# Reading an antibody interface on a Streptomyces recombinase

The surface we are looking at is mostly helical, with aromatic and aliphatic side chains lying beside several acidic ones. It belongs to a recombinase family protein from an unclassified Streptomyces, possibly just one domain, and an antibody Fv covers it. Every structure and change in binding here comes from calculation rather than experiment.

Target: MKPLIYGYMRLFSDVTDQQVYATEQEMRRFAQAAGFQLAAVFHDVESGSHEAFYELGVALRRADAHDVVLPSLPHLSTNDVLQDALLDCLEDRFQAQVHVLATPATQDNLSPADKR

Starting Fv: VH: QVQLQQSDAELVKPGASVKISCKASGYDLIYHDLHWVKQKPEQGLEWIGYILPLYDYAKYNEKFKGKATLTADKSSSTAYMQLNSLTSEDSAVYFCKMDNIGYWGQGTTLTVSS VL: DIVMTQSQKFMSTSLGNRVSVTCKASQNVSKRVAWFQQKPGQSPKTLIYSASDRASGVPDRFTGSGSGTDFTLTINNVQSEDLAEYFCQQLTKTFITFGGGTKLEIK

Structure prediction before any mutation:
């Protein structure tokens, strides 16, 4: 009876299978902690591809689901304009709440020159 | 080379509708936000809205809701803007524009004349 | 709505000079500002995006700066082909507003 959540991530060209698996495990831990059941994780490869993002929208509608988890916003797009438009679409058309796994700032600050 | 090719100038009567096209070549518009912009002589630029063709999802400037309808044909990489209930205030040059990377169509001049 | 204000409607300069076109946002837009050049009878051409990034094929004498609310397009070593109108634009949350434009005349 737990609400469904769907994961979405982009497989950047330098990502390893181990990193993909670790990210999926982070999504699973998030879902468990937040009271969701992780139904599926959609993966887009390469820049310019949004096939899996399209399938995410189909899955949300089919399951009447309203929650999506991402590793970080750049997984939607590294283009800020398109990133915002994709967020708008998820929130407005699909009535989905977007969850982000980690704050990038805490990952970045182990060096004395870590503010940027 | 990316190009946005718009349909030809239109001369129409008040009360009519018009459909302006924007065809992308050298680039697939299906995965990107495509914006429409109005320019009247000496009155600057005005944003109408955008479409995400992949989801057929459009967002509009409140001023243009009911005036403009944005659609796209994914198979032909072509976007459309329909303008309804035309008045002389709709006479302008209309541009399509791909996201913030800077590709603009050549413009379509619309003249609404009684 | 975010208002983009270009306080100078007209500017006049001489060949080789440095000119700065300014644009002020009514609220913080971070670095989400672009600059366009529009020559008479032509469509706009993007010069700068993300406040300071030059678009492909734009000469390095065009530079953009600023963040938050105050933005500047600087044209160094002004050339005769720089006769144009210059517009700023912000894009936050997929909502675009434009500055009113600044016409540059070259004497």
């Amino acid at each position: 009876m737990k609400p469904l959540i769907y994961g979405y991530m982009r497989l950047f060209s330098d990502v390893t299978d181990q990193q993909v698996y670790a990210t999926e495990q982070e999504m699973r831990r998030f879902a468990q902690a937040a009271g969701f059941q992780l139904a599926a994780v959609f993966h887009d490869v390469e820049s310019g591809s949004h096939e899996a993002f399209y399938e995410l929208g189909v899955a949300l509608r089919r399951a009447d689901a309203h929650d999506v988890v991402l590793p970080s916003l750049p997984h939607l797009s590294t283009n800020d304009v398109l990133q915002d438009a994709l967020l708008d679409c998820l929130e407005d058309r699909f009535q989905a709440q977007v969850h982000v796994l980690a704050t990038p700032a805490t990952q970045d600050n182990l060096s004395p020159a870590d503010k940027r | 080379q990316v190009q946005l090719q718009q349909s030809d100038a239109e001369l129409v009567k008040p009360g009519a509708s018009v459909k302006i096209s924007c065809k992308a070549s050298g680039y697939d518009l299906i995965y990107h936000d495509l914006h429409w912009v109005k320019q009247k002589p000496e009155q600057g630029l005005e944003w109408i809205g955008y479409i995400l063709p992949l989801y057929d999802y459009a967002k509009y400037n409140e001023k243009f809701k009911g005036k403009a309808t944005l659609t796209a044909d994914k198979s032909s990489s072509t976007a459309y803007m329909q303008l309804n209930s035309l008045t002389s205030e709709d006479s302008a040059v209309y541009f399509c524009k791909m996201d913030n990377i800077g590709y603009w169509g050549q413009g379509t001049t619309l003249t609404v004349s009684s | 709505d975010i208002v983009m204000t270009q306080s100078q409607k007209f500017m006049s300069t001489s060949l080789g000079n440095r000119v700065s076109v300014t644009c002020k946002a009514s609220q913080n837009v971070s670095k989400r500002v672009a600059w366009f050049q529009q020559k008479p009878g032509q469509s706009p051409k993007t010069l700068i995006y993300s406040a300071s990034d030059r678009a492909s094929g734009v000469p390095d004498r065009f530079t953009g700066s600023g963040s938050g609310t105050d933005f500047t397009l600087t044209i160094n070593n002004v050339q005769s082909e720089d006769l144009a109108e210059y517009f700023c634009q912000q894009l936050t949350k997929t909502f675009i507003t434009f500055g009113g434009g600044t016409k540059l005349e070259i004497k």

Antibody residues carry H: for heavy or L: for light, numbered sequentially along each chain; unprefixed residues are the target's. Each variant is compared with the parent sequence, the best design up to that point.

## H:H32V

H:H32V is predicted to bind worse. The original CDR-H1 histidine only grazes L82, and the variant gives no reliable pose, so contacts cannot explain the loss.

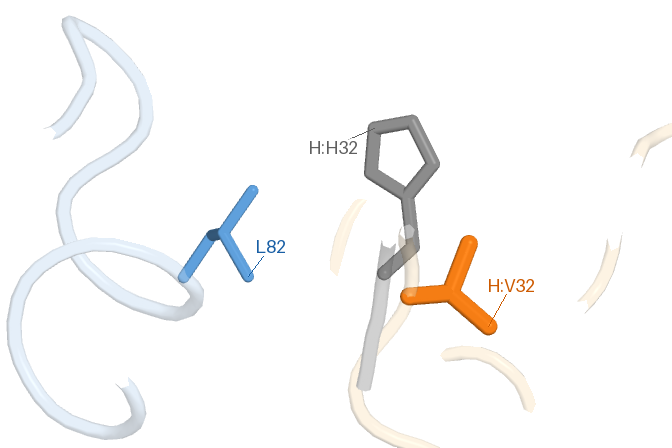
H:H32V near L82, with the old side chain gray, the new one orange and target residues blue. Here and below, any dashes link polar atoms that lie close in one sampled model; the discussion ignores those that don't recur across predictions.

## H:D99T

H:D99T is expected to leave affinity about unchanged. In CDR-H3, aspartate rests against V81, while threonine hardly reaches it. Neither that packing nor the charge seems decisive, and the parent sequence stays.

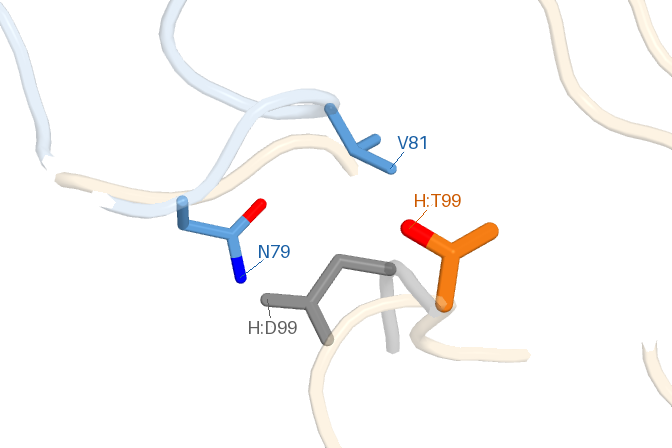
H:D99T beside N79 and V81.

## L:L91H

L:L91H is expected to enhance affinity. Leucine in CDR-L3 contacts V81; histidine keeps that contact and adds D80. A polar ring plausibly suits this border between hydrophobic and acidic residues. We carry it forward.

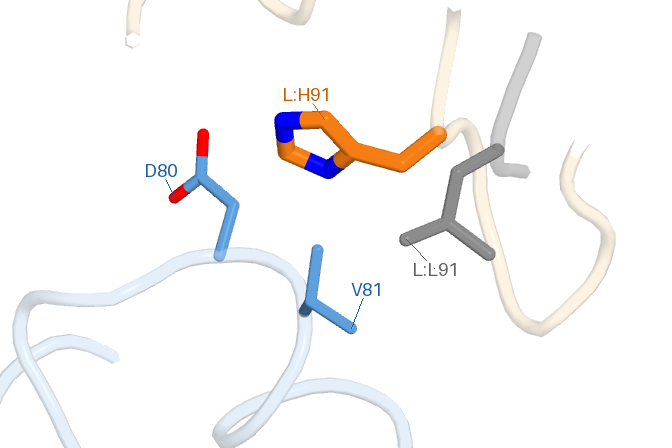
L:L91H beside D80 and V81.

## H:Y55R + H:Y57V + H:D99G + L:T94R

Together, these mutations are predicted to bind far worse, with no dependable pose. They remove two CDR-H2 tyrosines: H:Y55 lies against F53, Y54, G57, C89 and F94, while H:Y57 hydrogen-bonds to D92. The threonine bond to D88 goes too, so blame cannot be apportioned.

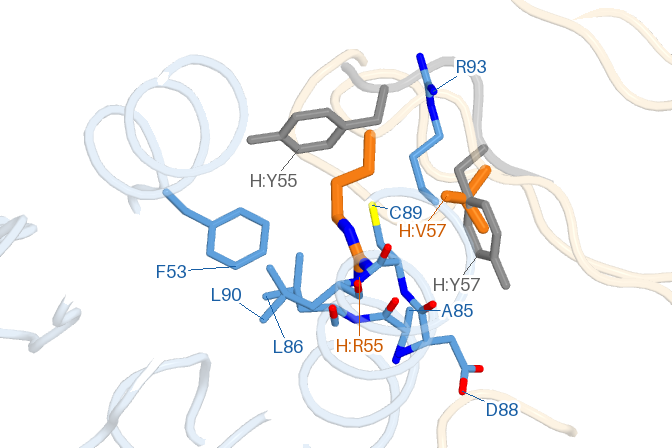
H:Y55R and H:Y57V near F53, D88, C89 and R93, with the variant laid onto the earlier pose.

## H:Y31F + H:D33N + H:Y55L + H:Y57G

This combination is expected to reduce affinity sharply. The parent sequence meets H50 through H:Y31, and L82 and A85 through H:D33, but the variant has no trustworthy pose. Losing both CDR-H2 rings again is a possible cause.

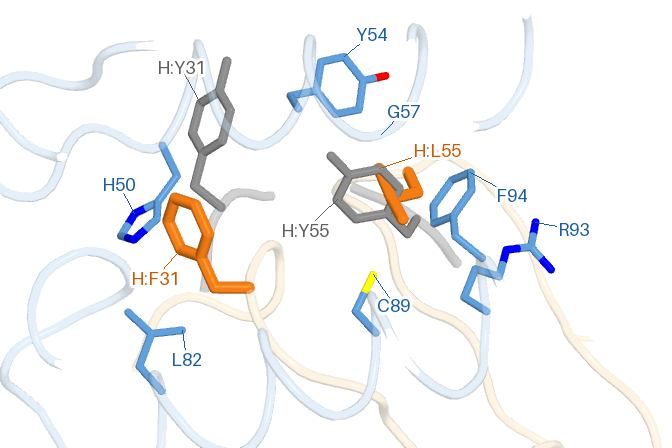
H:Y55L and H:Y31F near H50, Y54, C89 and F94.

## H:Y31F + H:Y55F + H:D99T + H:G102E

This set is predicted to bind better and becomes the parent sequence. H:F31 adds E51 to its H50 contact. H:F55 gives up tyrosine's hydrogen bonds to the F53 and Y54 backbone, yet retains the packing and its own backbone bond to R93.

H:T99 touches V81, H:E102 makes no lasting contact, and a salt bridge from L:R32 to D80 disappears. No single mutation earns the credit, but the hydroxyl at H:55 looks dispensable.

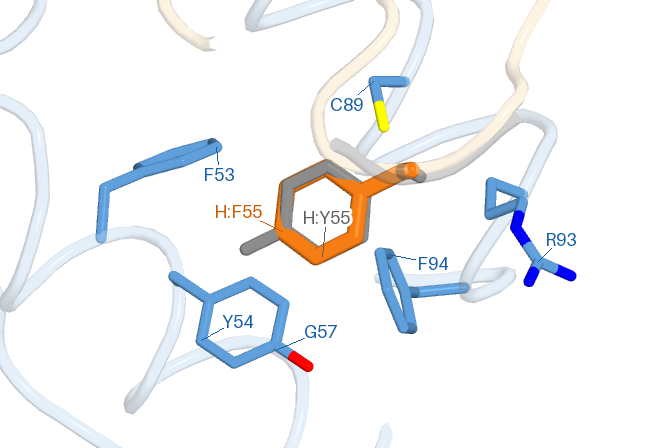
H:Y55F among F53, Y54, G57, C89, R93 and F94.

## H:L54A

H:L54A is expected to enhance affinity, and we keep it. Leucine in CDR-H2 packs against Y54, whereas alanine only brushes it. H:F31 now reaches Y54, suggesting that the smaller side chain makes room for the ring.

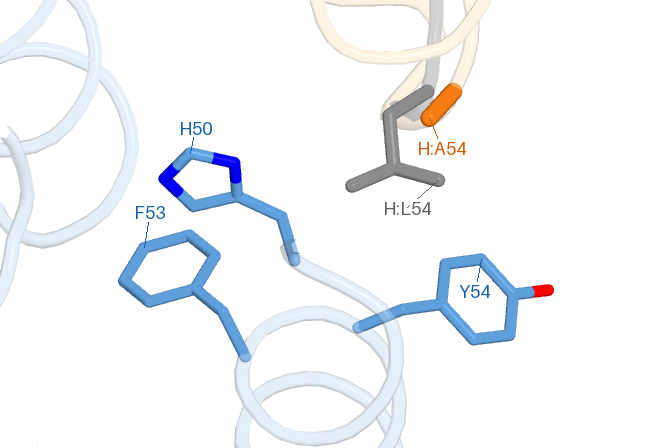
H:L54A near H50, F53 and Y54.

## H:Y57H

With H:Y57H, the Fv is predicted to bind worse. Tyrosine spans D88, C89, D92 and R93. Histidine hydrogen-bonds to D88 but loses D92, and H:L52 leaves A85. The shorter ring apparently cannot replace tyrosine's reach.

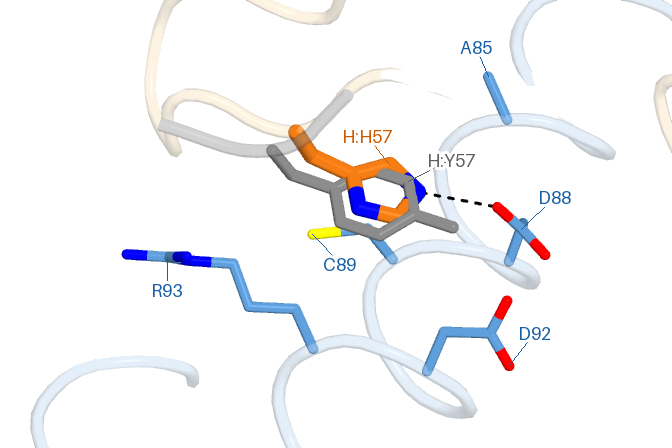
H:Y57H beside D88, C89, D92 and R93.

## H:Y57I

For H:Y57I, we expect a large reduction in affinity. Isoleucine, with neither ring nor hydroxyl, only skims C89 and R93. The pose shifts: CDR-H1 gains bonds to the G48 and H50 backbone, but H:Y50 loses its D88 bond and H:L52 leaves A85 and C89. Tyrosine may steady the whole loop.

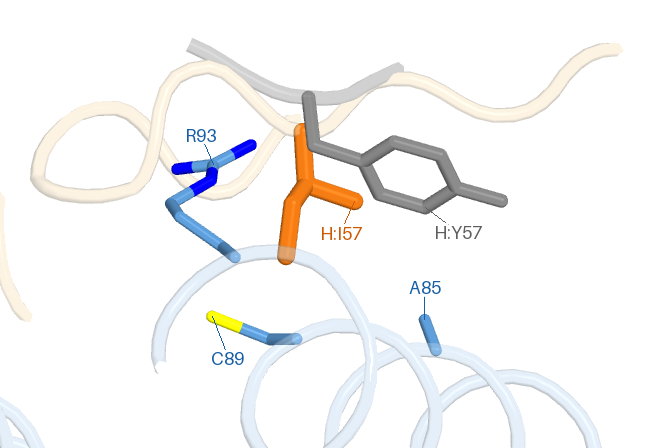
H:Y57I near A85, C89 and R93, with the old binder laid onto the new pose.

## H:F31H

H:F31H is predicted to bind worse. Phenylalanine covers H50, E51 and Y54; histidine scarcely meets the first two and misses the third. This patch seems to prefer a larger, less polar ring.

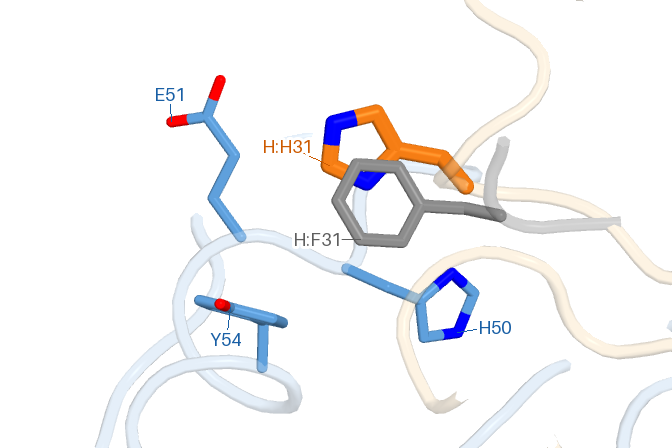
H:F31H beside H50, E51 and Y54.

## H:F31G + H:A54L + H:F55L + H:Y57L

These mutations are expected to reduce affinity greatly, and the pose changes. H:G31 offers only a backbone bond to H50, while H:L54 contacts E51 and Y54. H:L55 loses C89 and F94, and H:L57 loses the D92 bond. Removing three rings probably costs more than these leucines can supply.

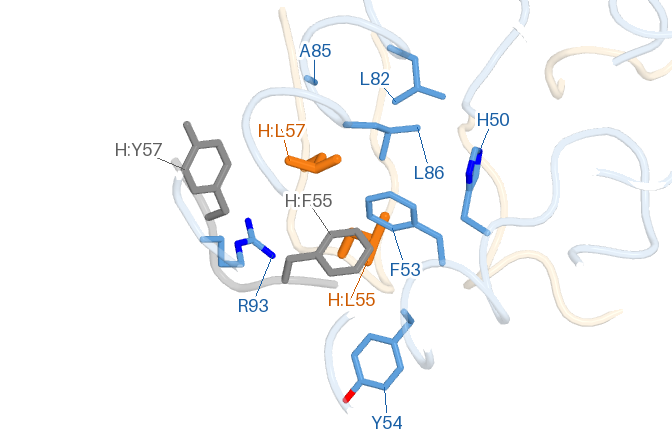
H:F55L and H:Y57L near F53, Y54, A85, L86 and R93.

## H:L52M

H:L52M is predicted to bind worse. Leucine in CDR-H2 sits on A85 and C89; methionine moves to L82 and L86, with H:D33 picking up A85. Both are hydrophobic, so leucine's branched shape may simply fit better.

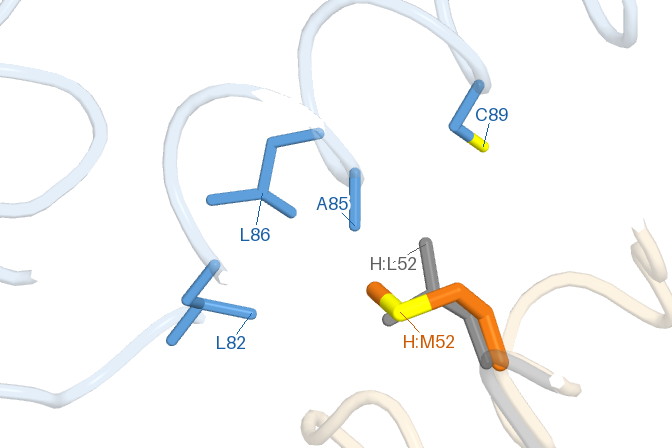
H:L52M among L82, A85, L86 and C89.

## H:Y50I + H:F55W + H:K59G + L:K93N

Here the Fv is predicted to bind much worse. Tryptophan preserves phenylalanine's contacts, but D88 loses its hydrogen bond from H:Y50 and its salt bridge from H:K59. H:I50 meets L82, and L:N93 grazes D80. The pose slides, also breaking the H:Y57 bond to D92. Lost polar anchors are a likely contributor, though none is tested alone.

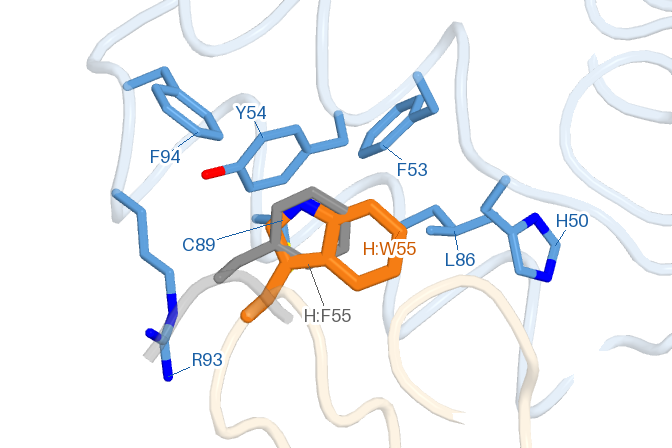
H:F55W among F53, Y54, C89, R93 and F94.

## H:F31I

H:F31I is expected to reduce affinity. Isoleucine keeps H50 but gives up E51 and Y54, and a new contact between H:N100 and L82 does not compensate. Hydrophobicity alone seems insufficient without a broad ring.

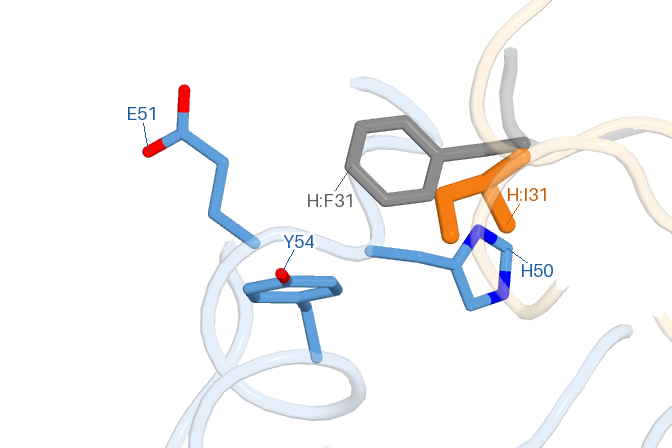
H:F31I beside H50, E51 and Y54.

## H:A54G + H:F55E + H:Y57K + L:R32L

This variant is predicted to bind far worse and yields no credible pose. Charged side chains replace both CDR-H2 rings, and CDR-L1 loses the arginine that pairs with D84. Glutamate probably suits the hydrophobic patch poorly, but the effects cannot be separated.

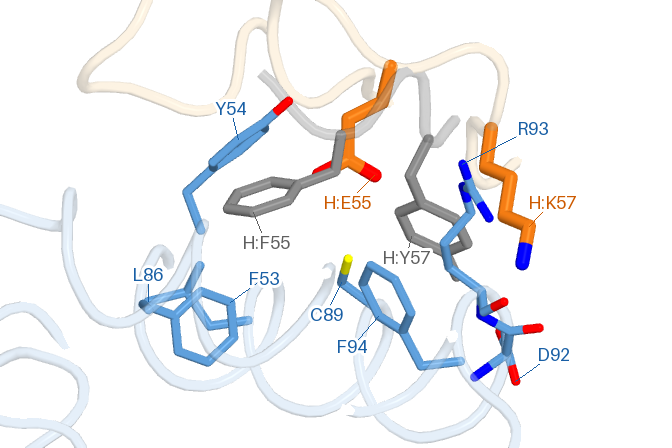
H:F55E and H:Y57K near F53, Y54, D92 and F94, with the variant laid onto the earlier pose.

## H:F55V

H:F55V is expected to reduce affinity substantially. Yet valine still contacts F53, Y54, C89 and F94 and keeps the backbone bond to R93. Elsewhere, H:F31 loses Y54, while H:Y57 gains a bond to D88 and H:N100 meets L82. These contacts hardly explain so large a drop; perhaps valine underfills the space.

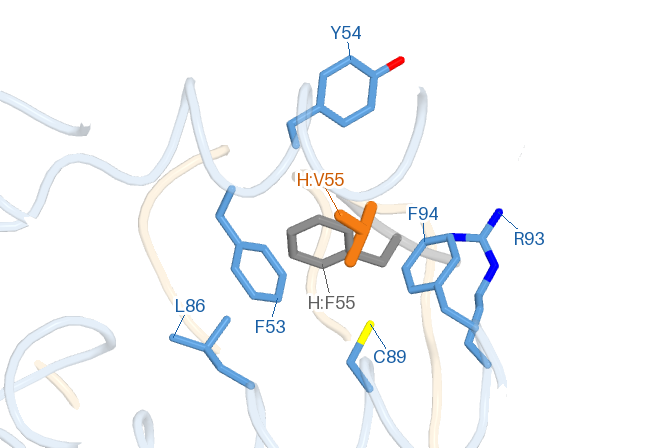
H:F55V among F53, Y54, C89, R93 and F94.

## H:Y57S + H:N100P + L:K93R + L:F95P

This group is predicted to bind far worse, without a reliable pose. Of the replaced residues, only H:Y57 has substantial target contacts, so its loss is a natural suspect. Two new prolines could also distort the CDR3 loops.

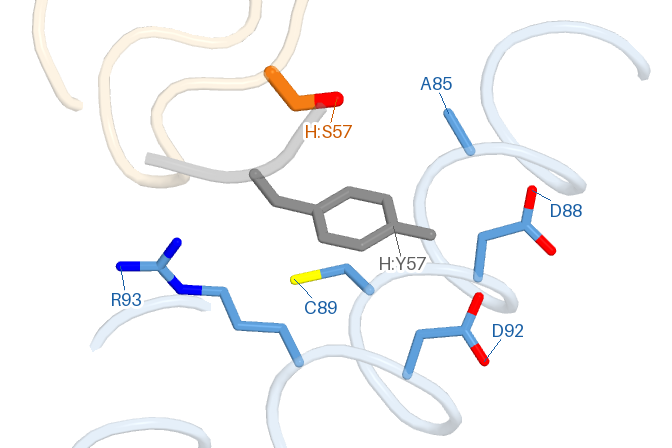
H:Y57S near D88, C89, D92 and R93.

## L:I96F

L:I96F is predicted to bind better, and we keep it. Isoleucine in CDR-L3 makes no stable contact, whereas phenylalanine reaches V81. L:T94 also gains a hydrogen bond to the V81 backbone. The larger side chain plausibly fills a gap.

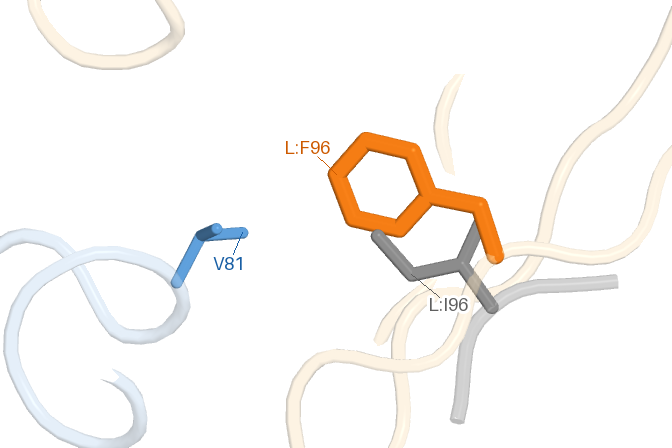
L:I96F beside V81.

## The resulting design

The best design carries H:Y31F + H:L54A + H:Y55F + H:D99T + H:G102E + L:L91H + L:I96F. It is predicted to bind far better than the starting Fv, with a confidently modelled interface.

Final Fv: VH: QVQLQQSDAELVKPGASVKISCKASGYDLIFHDLHWVKQKPEQGLEWIGYILPAFDYAKYNEKFKGKATLTADKSSSTAYMQLNSLTSEDSAVYFCKMTNIEYWGQGTTLTVSS VL: DIVMTQSQKFMSTSLGNRVSVTCKASQNVSKRVAWFQQKPGQSPKTLIYSASDRASGVPDRFTGSGSGTDFTLTINNVQSEDLAEYFCQQHTKTFFTFGGGTKLEIK

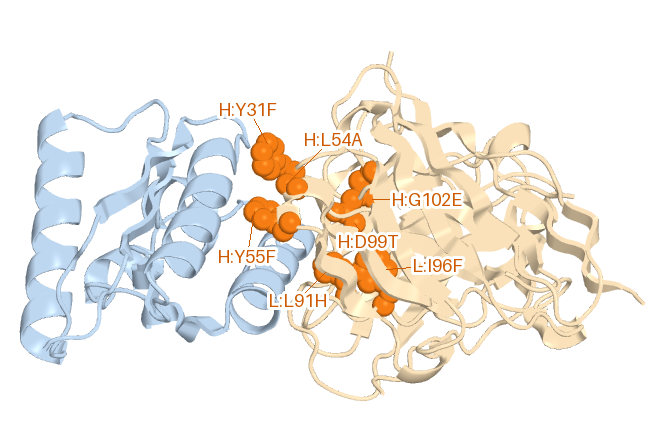
The final complex, with the target pale blue, the binder pale orange and side chains that differ from the start as orange spheres.

## What this target wants

The predictions favor three aromatic residues on the heavy chain. Phenylalanine at H:31 covers H50, E51 and Y54, and phenylalanine at H:55 lies against F53, Y54, C89 and F94. Tyrosine at H:57 spans D88 to R93 and bonds to D92. Nearby, they favor a small alanine at H:54 and leucine at H:52.

Around V81, the light chain does best with phenylalanine at L:96 and histidine at L:91, which hydrogen-bonds to D80 in the final model. H:99 tolerates aspartate or threonine. The preferred designs also retain H:Y50 and H:K59 against D88, and L:R32 against D84, although these are never changed individually.

The predictions argue against trading the three rings for aliphatic side chains, putting histidine at H:31 or H:57, or using methionine at H:52 or valine at H:32. Above all, they favor keeping H:Y57: every variant that replaces it is predicted to bind worse.